The target is an ATP-binding sugar transporter from pro-phage family protein, from Lysobacter.

Target sequence: MTSPFENMDDVLFETLGVVARIERDGGHTVRSLIMVRDGVERLGEFQQVIGRARHVVARNSEWVFRRGDEVTLDGRTQSVETLVRDDGLINEAILHG

Starting antibody Fv, numbered sequentially along each chain: VH: QVQLLESGAVLARPGTSVKISCKASGFNVRNKPIHWVKQRPGQGLEWIGGNQVLLGLTMYDPKFQGRVTITADTSTSTVFMELSSLRSEDTAVYYCARLEKKTPQYWGQGTLVTVSS VL: DIQMTQSPSSLSASVGDRVTITCKASQDSNGPISWYQQKPEKAPKSLIYYFDRLEDGVPSRFSGSGSGTDYTLTISSLQPEDFATYYCLQLLGLTGTFGGGTKVEIK

Structure prediction before any mutation:
């Protein structure tokens, strides 16, 4: 039996997600359905805002982001800086570039 | 196993309405988008609209806006498509399909609607 | 609204031929492209999703390619069971647009 949270995640990705091109190691590429969060605040050691970044979110069944992955959306390519969350069902990464 | 079973063929008069059902087994229509596709005899596929019950979203192709209504009954796992103000060009097979990975992967058998002139 | 122009509308080919079918979107919407095969009096069958990913159970002779507005379905070595009509679809949210179809006839 699928949990309500897994079912809601699928509905959100299938309805609101965008398909991005993801390239790893210069040759391994996929097109995967991801979510984009723009303008996410970055906090420093004293909880001050030190910048804003785009985050990308994927279902682990589709893609687990890794530092250096190149993500292309709307003709713009950005690199994964780091994962910020991975709960085994979905994972979230910060983009830079 | 996933199956979509549509209601039977319909003979209709111009200016009337038709309501086609699409009963899902193996899943509930609350959880997966159901889309409707038209195909006139010997012609290509045309998108009508789609429904995502859990989010309360229904979208129609502009060509059908105002004449089509897509609804669902989650207690029976059935989606309905009603097409009003029927014309001769509405004579077609109407498919329901379930989306997976933004792709209609599971299709009903099709419902022939014939609009007599 | 997005228009999908599919070409050719029909073609004849021999078993073993390489077949190429194209779809051109009227604008780059980032919506995923998928490809379908339909045989007479049957519902369509999904072949390719997300531009270039093969559905489970679909033979590897089928491939998808393209970006921006120009997309291609290729059958690398046509087989007798491949005669059918092929359609592209661009789906954006709950809205989709089919190409006009390409009838592939085996000589």
């Amino acid at each position: 039996m699928t949990s309500p949270f897994e079912n809601m995640d699928d509905v959100l990705f299938e309805t609101l997600g965008v398909v991005a091109r993801i390239e790893r190691d210069g040759g391994h590429t996929v097109r995967s359905l991801i979510m984009v969060r723009d303008g996410v605040e970055r906090l420093g050691e004293f909880q001050q805002v030190i910048g804003r970044a785009r985050h990308v979110v994927a279902r682990n069944s589709e893609w687990v982001f890794r530092r250096g992955d190149e993500v292309t959306l709307d003709g713009r390519t950005q690199s994964v800086e780091t994962l910020v969350r991975d709960d085994g069902l979905i994972n979230e990464a910060i983009l830079h570039g | 196993q996933v199956q979509l079973l549509e209601s039977g063929a319909v003979l209709a008069r111009p200016g009337t309405s038709v309501k086609i059902s699409c009963k899902a087994s193996g899943f509930n229509v609350r959880n997966k988008p159901i889309h409707w596709v038209k195909q006139r005899p010997g012609q290509g596929l045309e998108w009508i609209g789609g429904n995502q019950v859990l989010l309360g979203l229904t979208m129609y192709d502009p060509k059908f806006q105002g004449r089509v209504t897509i609804t669902a009954d989650t207690s029976t796992s059935t989606v309905f498509m009603e097409l009003s103000s029927l014309r001769s060009e509405d004579t077609a097979v109407y498919y329901c399909a379930r989306l997976e990975k933004k792709t209609p992967q599971y299709w009903g058998q099709g419902t022939l609607v014939t609009v007599s002139s | 609204d997005i228009q999908m122009t599919q070409s050719p509308s029909s073609l004849s080919a021999s078993v073993g031929d390489r077949v190429t079918i194209t779809c051109k979107a009227s604008q780059d919407s980032n919506g995923p492209i998928s490809w379908y095969q339909q045989k007479p009096e049957k519902a369509p069958k999904s072949l390719i999703y997300y531009f270039d990913r093969l559905e489970d159970g679909v033979p590897s002779r089928f491939s998808g390619s393209g970006s921006g507005t120009d997309y291609t379905l290729t059958i690398s070595s046509l087989q007798p069971e491949d005669f059918a009509t092929y359609y592209c679809l661009q789906l954006l949210g709950l809205t989709g647009t089919f190409g006009g179809g390409t009838k592939v006839e085996i000589k």

All structures and changes in binding described here come from computer predictions, not laboratory measurements.

What happens with heavy Leu54Val? This CDR-H2 leucine rests against target Met8 and Val11. The mutant ranks about the same, so the starting design remains the current lead. Valine reaches both residues too, suggesting that a smaller hydrophobic side chain is enough here.

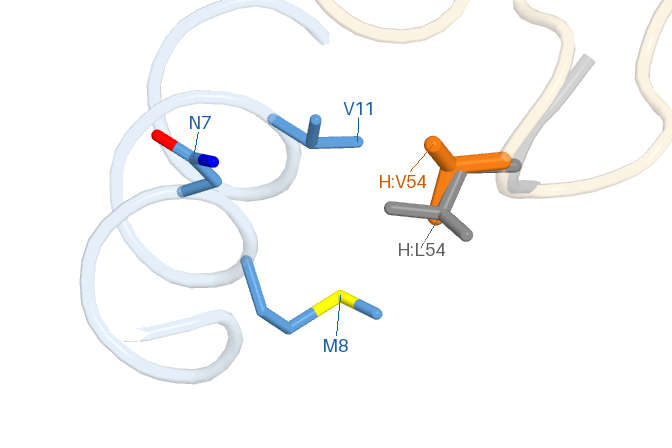
Heavy Leu54Val near target Asn7, Met8 and Val11, with the old side chain in gray, the new in orange and target residues in blue. Each close-up shows one of several predicted models, with close polar atoms joined by dashes; the text goes by what most predictions agree on, which may be fewer bonds.

How does light Tyr50Ile fare? The CDR-L2 tyrosine lies against target Val19, Arg31 and Ser32. The calculation disfavors the mutation, and the antibody can no longer be placed reliably. Isoleucine probably cannot replace the ring's broad surface or its polar hydroxyl.

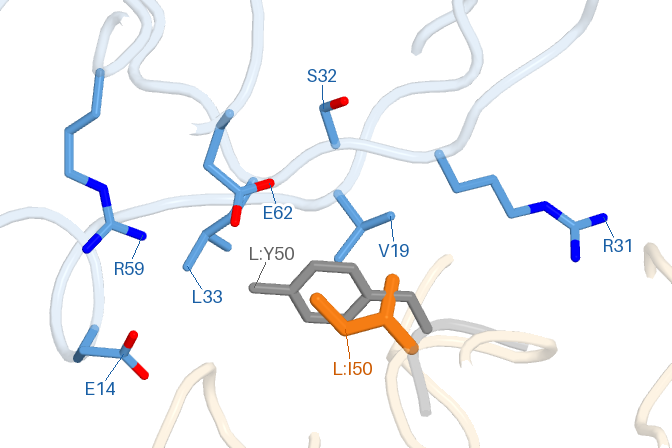
Light Tyr50Ile with nearby target residues, including Val19, Arg31 and Ser32.

What about heavy Asn31Asp + light Asp52Leu? Heavy Asn31, in CDR-H1, touches target Asn7, while light Asp52, in CDR-L2, forms a salt bridge with target Arg31. The pair ranks lower, and its binding geometry is uncertain. Losing the charge pairing is a plausible cause, though the new aspartate could also contribute.

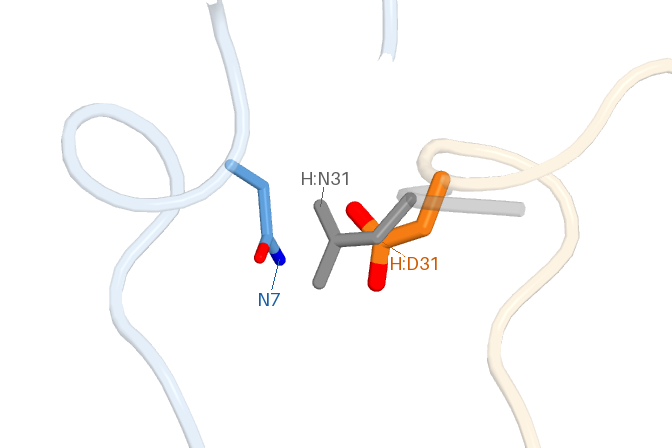
Heavy Asn31Asp beside target Asn7.

What comes of heavy Leu57His + light Phe51Val? Heavy Leu57, in CDR-H2, grazes target Thr15, and light Phe51, in CDR-L2, covers target Val19 and Arg31. This variant is expected to be a weaker binder, with no dependable model of the complex. Valine may be too small to stand in for the ring, but the histidine's effect cannot be separated out.

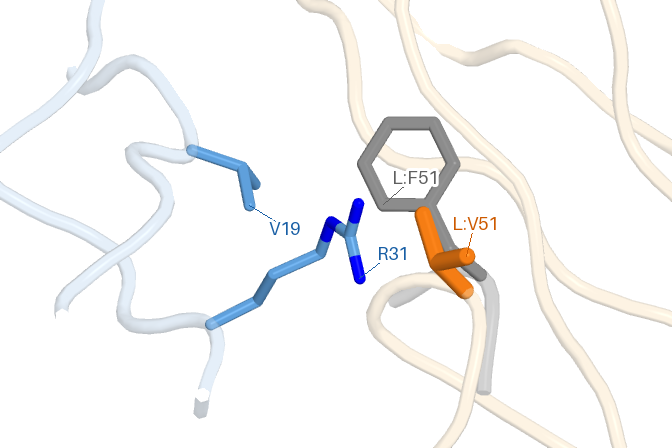
Light Phe51Val with target Val19 and Arg31.

Does light Asn30Ser make a difference? The CDR-L1 asparagine hydrogen bonds to target Asp74. The ranking hardly moves, and the lead stays. Serine bonds to Asp74 through both side chain and backbone, so either small polar residue seems adequate.

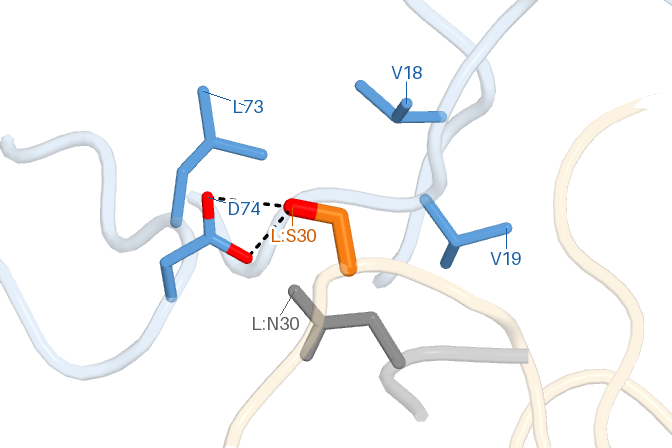
Light Asn30Ser near target Val18, Val19, Leu73 and Asp74.

Where does heavy Leu55Asp land? This CDR-H2 leucine sits on Val11 and Thr15 of a target helix. The mutant ranks worse, and the prediction settles on no clear binding mode. Burying a carboxylate against this largely nonpolar patch would likely cost water interactions with little in return.

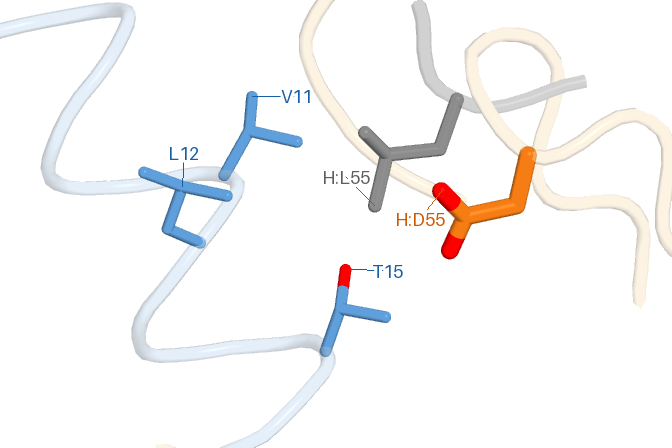
Heavy Leu55Asp facing target Val11, Leu12 and Thr15.

How about heavy Leu55Met + light Phe51Tyr? The leucine contacts target Val11 and Thr15, and the phenylalanine contacts target Val19 and Arg31. The calculation shows no real preference, so neither mutation is kept. Methionine holds the old contacts and adds target Leu12, while tyrosine meets the same partners as phenylalanine. Each apparently preserves the chemistry its site needs.

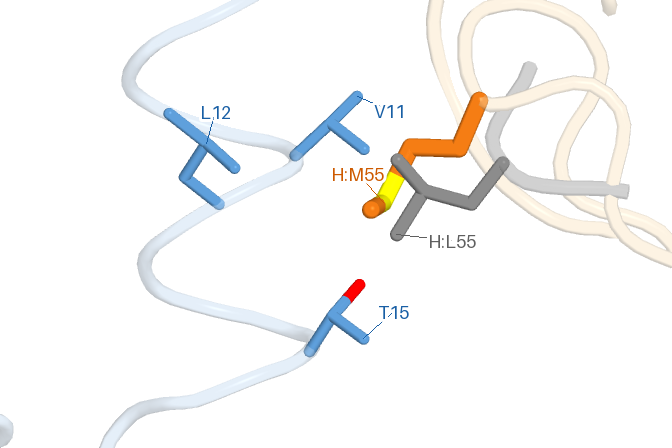
Heavy Leu55Met with target Val11, Leu12 and Thr15.

What does light Phe51Trp do on its own? Again, the original ring lies over target Val19 and Arg31. The mutant ranks level with the lead and is set aside. Tryptophan covers the same residues, and heavy Gln52 picks up a contact with target Thr15. The site seems to accept different aromatic rings without rewarding extra size.

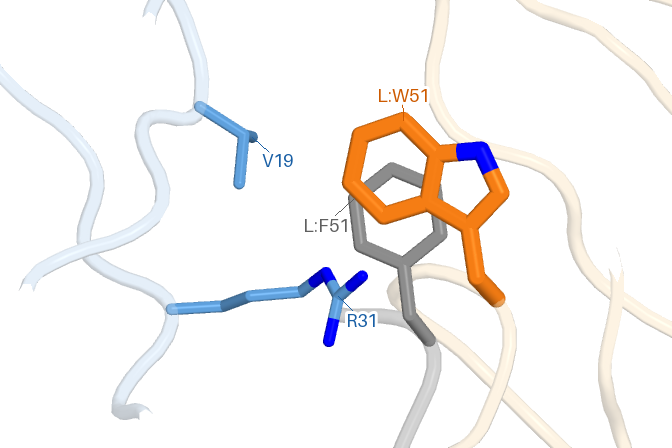
Light Phe51Trp against target Val19 and Arg31.

What follows from heavy Pro33Asn + heavy Thr103Ser? Neither the CDR-H1 proline nor the CDR-H3 threonine has a consistent contact with the target. The pair is favored by the calculation and becomes the current lead. Asn33 hydrogen bonds to target Thr15, which proline's side chain cannot do, while Ser103 still has no regular partner. The new bond may help, but neither mutation is tested alone.

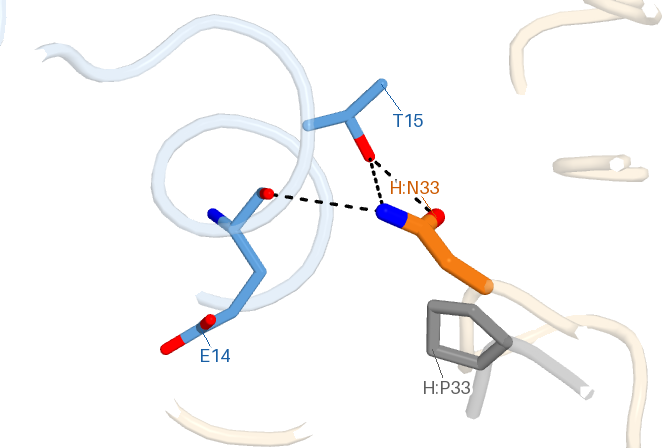
Heavy Pro33Asn near target Glu14 and Thr15.

Does heavy Asn31Lys change anything? The asparagine leans on target Asn7. Predicted binding is about the same, and the lead is retained. Lysine also touches Asn7 and gains no salt bridge. Elsewhere, heavy Glu100 is no longer close to the like-charged target Glu14, and light Tyr50 loses touch with target Leu33, changes that might offset each other.

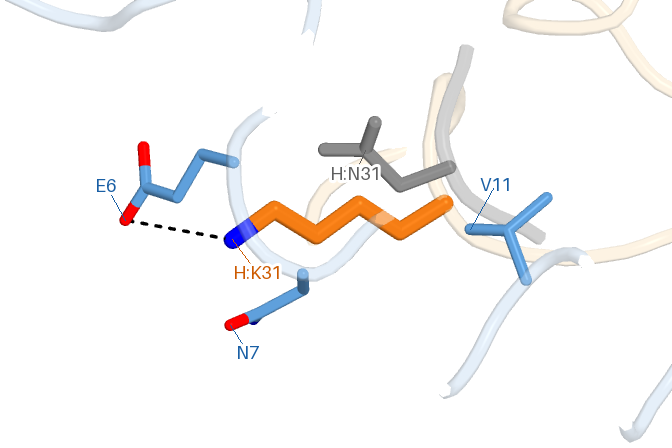
Heavy Asn31Lys near target Glu6, Asn7 and Val11.

What is the effect of light Tyr50Ser + light Phe51Lys? In the lead, both rings contact target Val19 and Arg31, and Tyr50 also reaches target Leu33. The variant ranks far lower, with no trustworthy placement on the target. Stripping both rings probably removes much of the light chain's packing, and lysine could also repel Arg31.

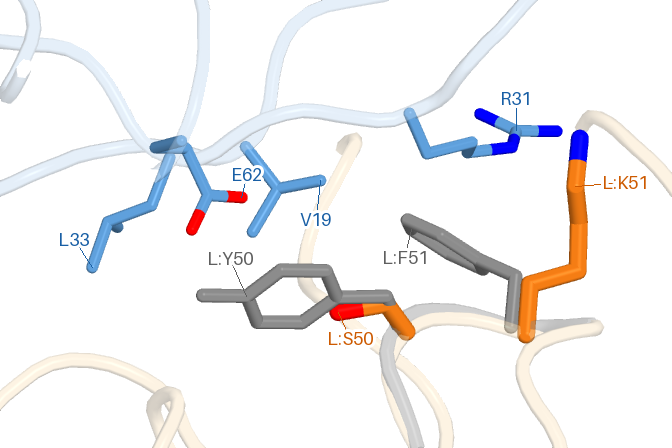
Light Tyr50Ser + light Phe51Lys overlaid on the earlier complex, with target Val19, Arg31, Leu33 and Glu62.

How does heavy Gln52Ile compare? This CDR-H2 glutamine rests on target Val11. The mutant is expected to be a stronger binder and takes over as the current lead. Yet isoleucine only brushes Val11 and Thr15, and heavy Asn33 loses its hydrogen bond to Thr15, so the contacts do not explain the gain. A nonpolar residue may simply suit these surroundings better.

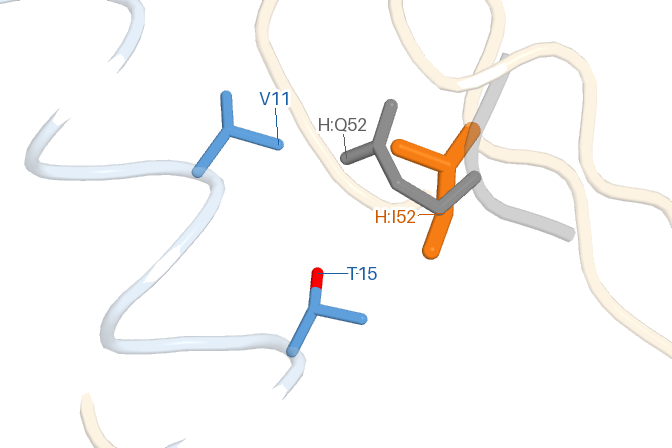
Heavy Gln52Ile beside target Val11 and Thr15.

What happens with heavy Leu57Arg + light Asp52Thr? The leucine lightly touches target Thr15, and the aspartate pairs with target Arg31. The calculation disfavors this combination. The new arginine finds no lasting partner, and threonine only skims Arg31. The missing salt bridge is again a suspect, although the heavy mutation may share the blame.

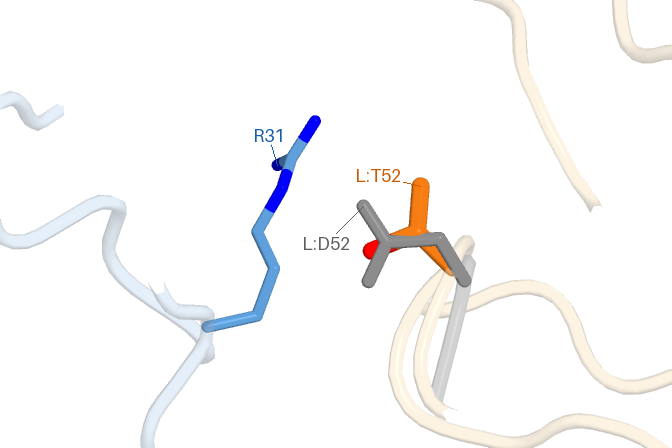
Light Asp52Thr next to target Arg31.

How does light Asn30Ser fare in the current lead? The asparagine still hydrogen bonds to target Asp74. Once more the ranking is essentially unchanged, and asparagine stays. Serine keeps a bond to Asp74, supporting the idea that the two are interchangeable here.

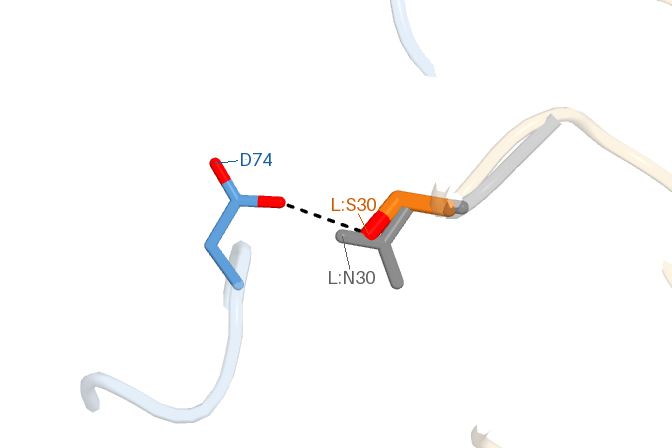
Light Asn30Ser with target Asp74.

What about heavy Glu100Phe + light Asp52Pro? Heavy Glu100, in CDR-H3, sits near the similarly negative target Glu14, while light Asp52 makes its salt bridge to target Arg31. This pair ranks worse. Phenylalanine makes only slight contact with Glu14, and proline has no stable contact. Heavy Lys102 loses its packing and a backbone bond with Glu14, and light Asn30 trades target Asp74 for the backbone of Val19, though heavy Asn33 regains Thr15. Any relief from charge repulsion seems outweighed by the losses.

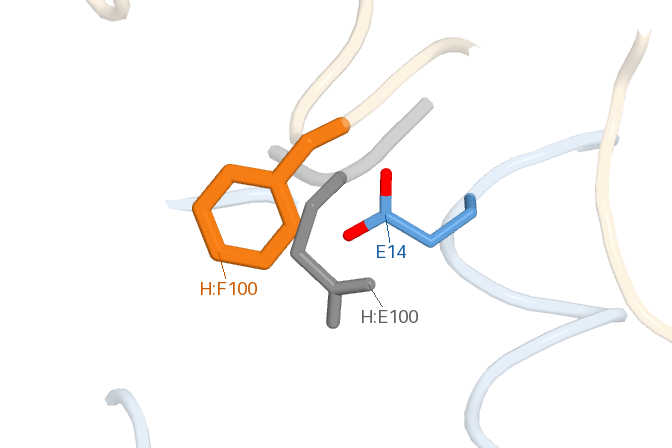
Heavy Glu100Phe near target Glu14.

Where does heavy Lys101Leu rank? The CDR-H3 lysine hydrogen bonds to target Glu14 through its backbone. The mutant ranks higher and becomes the current lead. The antibody shifts, and leucine nestles against target Glu14, Thr15, Gly17 and Leu33, keeping the old bond and adding one between the two backbones. Heavy Asn33 now bonds to Thr15 and the Glu14 backbone, while heavy Lys102 gives up its bonds to the Glu14 and Gly17 backbones. Leucine probably fills a spot where lysine's charge had little use.

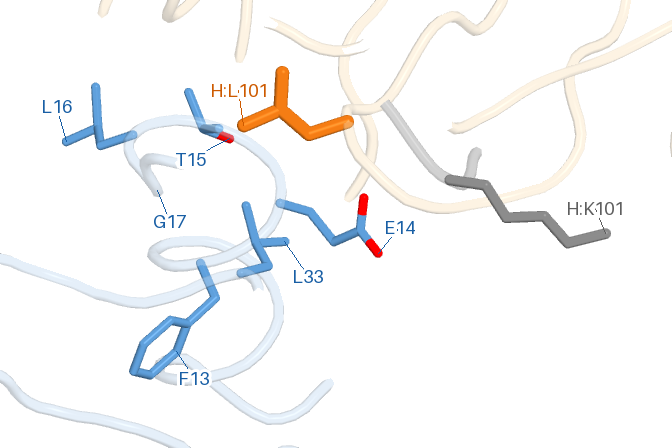
Heavy Lys101Leu, with the old binder overlaid on the new complex, near target Glu14, Thr15, Gly17 and Leu33.

What comes of light Pro32Val + light Gly93Gln? The CDR-L1 proline contacts target Val19, and the CDR-L3 glycine just reaches target Thr15. The variant is expected to be a far weaker binder. Both new residues keep those contacts, but the antibody moves. Heavy Asn33 loses its Thr15 packing and its bond to the Glu14 backbone, heavy Lys102 bonds to the Thr15 backbone, and light Arg53 approaches the like-charged target Arg31. Replacing proline and glycine may alter the loops' shapes, though neither mutation can be singled out.

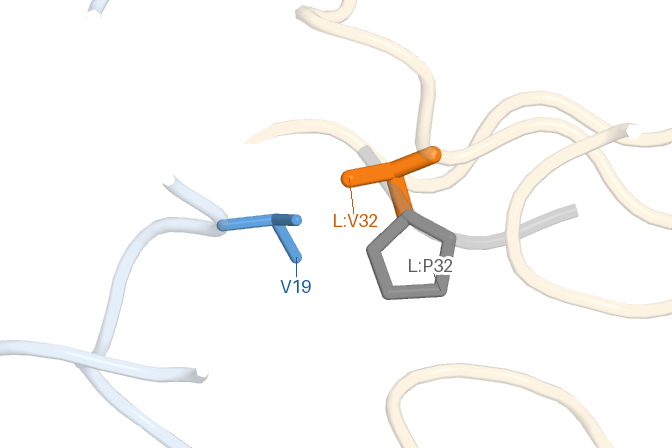
Light Pro32Val against target Val19.

The best design overall carries Pro33Asn + Gln52Ile + Lys101Leu + Thr103Ser, all in the heavy chain. It ranks far better than the start, and its interface is predicted with confidence.

Final sequence: VH: QVQLLESGAVLARPGTSVKISCKASGFNVRNKNIHWVKQRPGQGLEWIGGNIVLLGLTMYDPKFQGRVTITADTSTSTVFMELSSLRSEDTAVYYCARLELKSPQYWGQGTLVTVSS VL: DIQMTQSPSSLSASVGDRVTITCKASQDSNGPISWYQQKPEKAPKSLIYYFDRLEDGVPSRFSGSGSGTDYTLTISSLQPEDFATYYCLQLLGLTGTFGGGTKVEIK

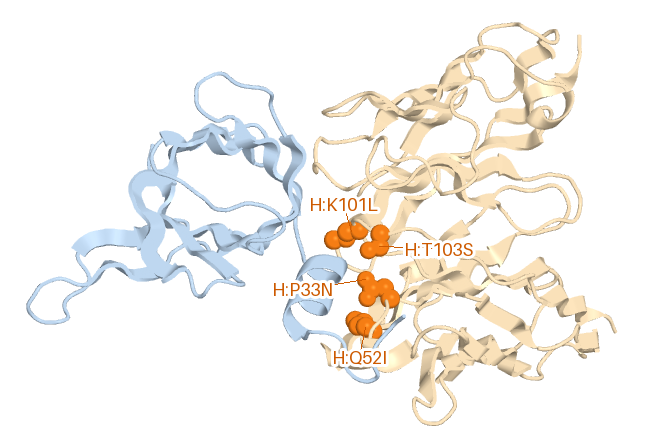
The final complex, with the target in pale blue, the binder in pale orange and side chains that differ from the start as orange spheres.

So what does this target want? Along its helix from Met8 to Leu16, the predictions favor hydrophobic side chains, supplied by heavy Ile52, Leu54, Leu55 and Leu57. Valine at heavy 54 and methionine at heavy 55 appear tolerated, while aspartate at heavy 55 is disfavored.

Around target Glu14 and Thr15, they favor heavy Leu101 for packing, surrounded by hydrogen bonds from heavy Asn33, Ser103 and the CDR-H3 backbone. In the final model, heavy Lys32 and Lys102 also form salt bridges with target Glu6 and Glu62, though neither lysine is mutated in any round.

At target Val19 and Arg31, the predictions favor tyrosine at light 50, an aromatic ring at light 51 and aspartate at light 52. Every variant lacking that aspartate ranks lower, although each carries another mutation. Heavy 31 and light 30 appear more forgiving. The changes to avoid are removing the CDR-L2 rings, putting a negative charge on the helix's nonpolar patch, and replacing light Pro32 and Gly93 together.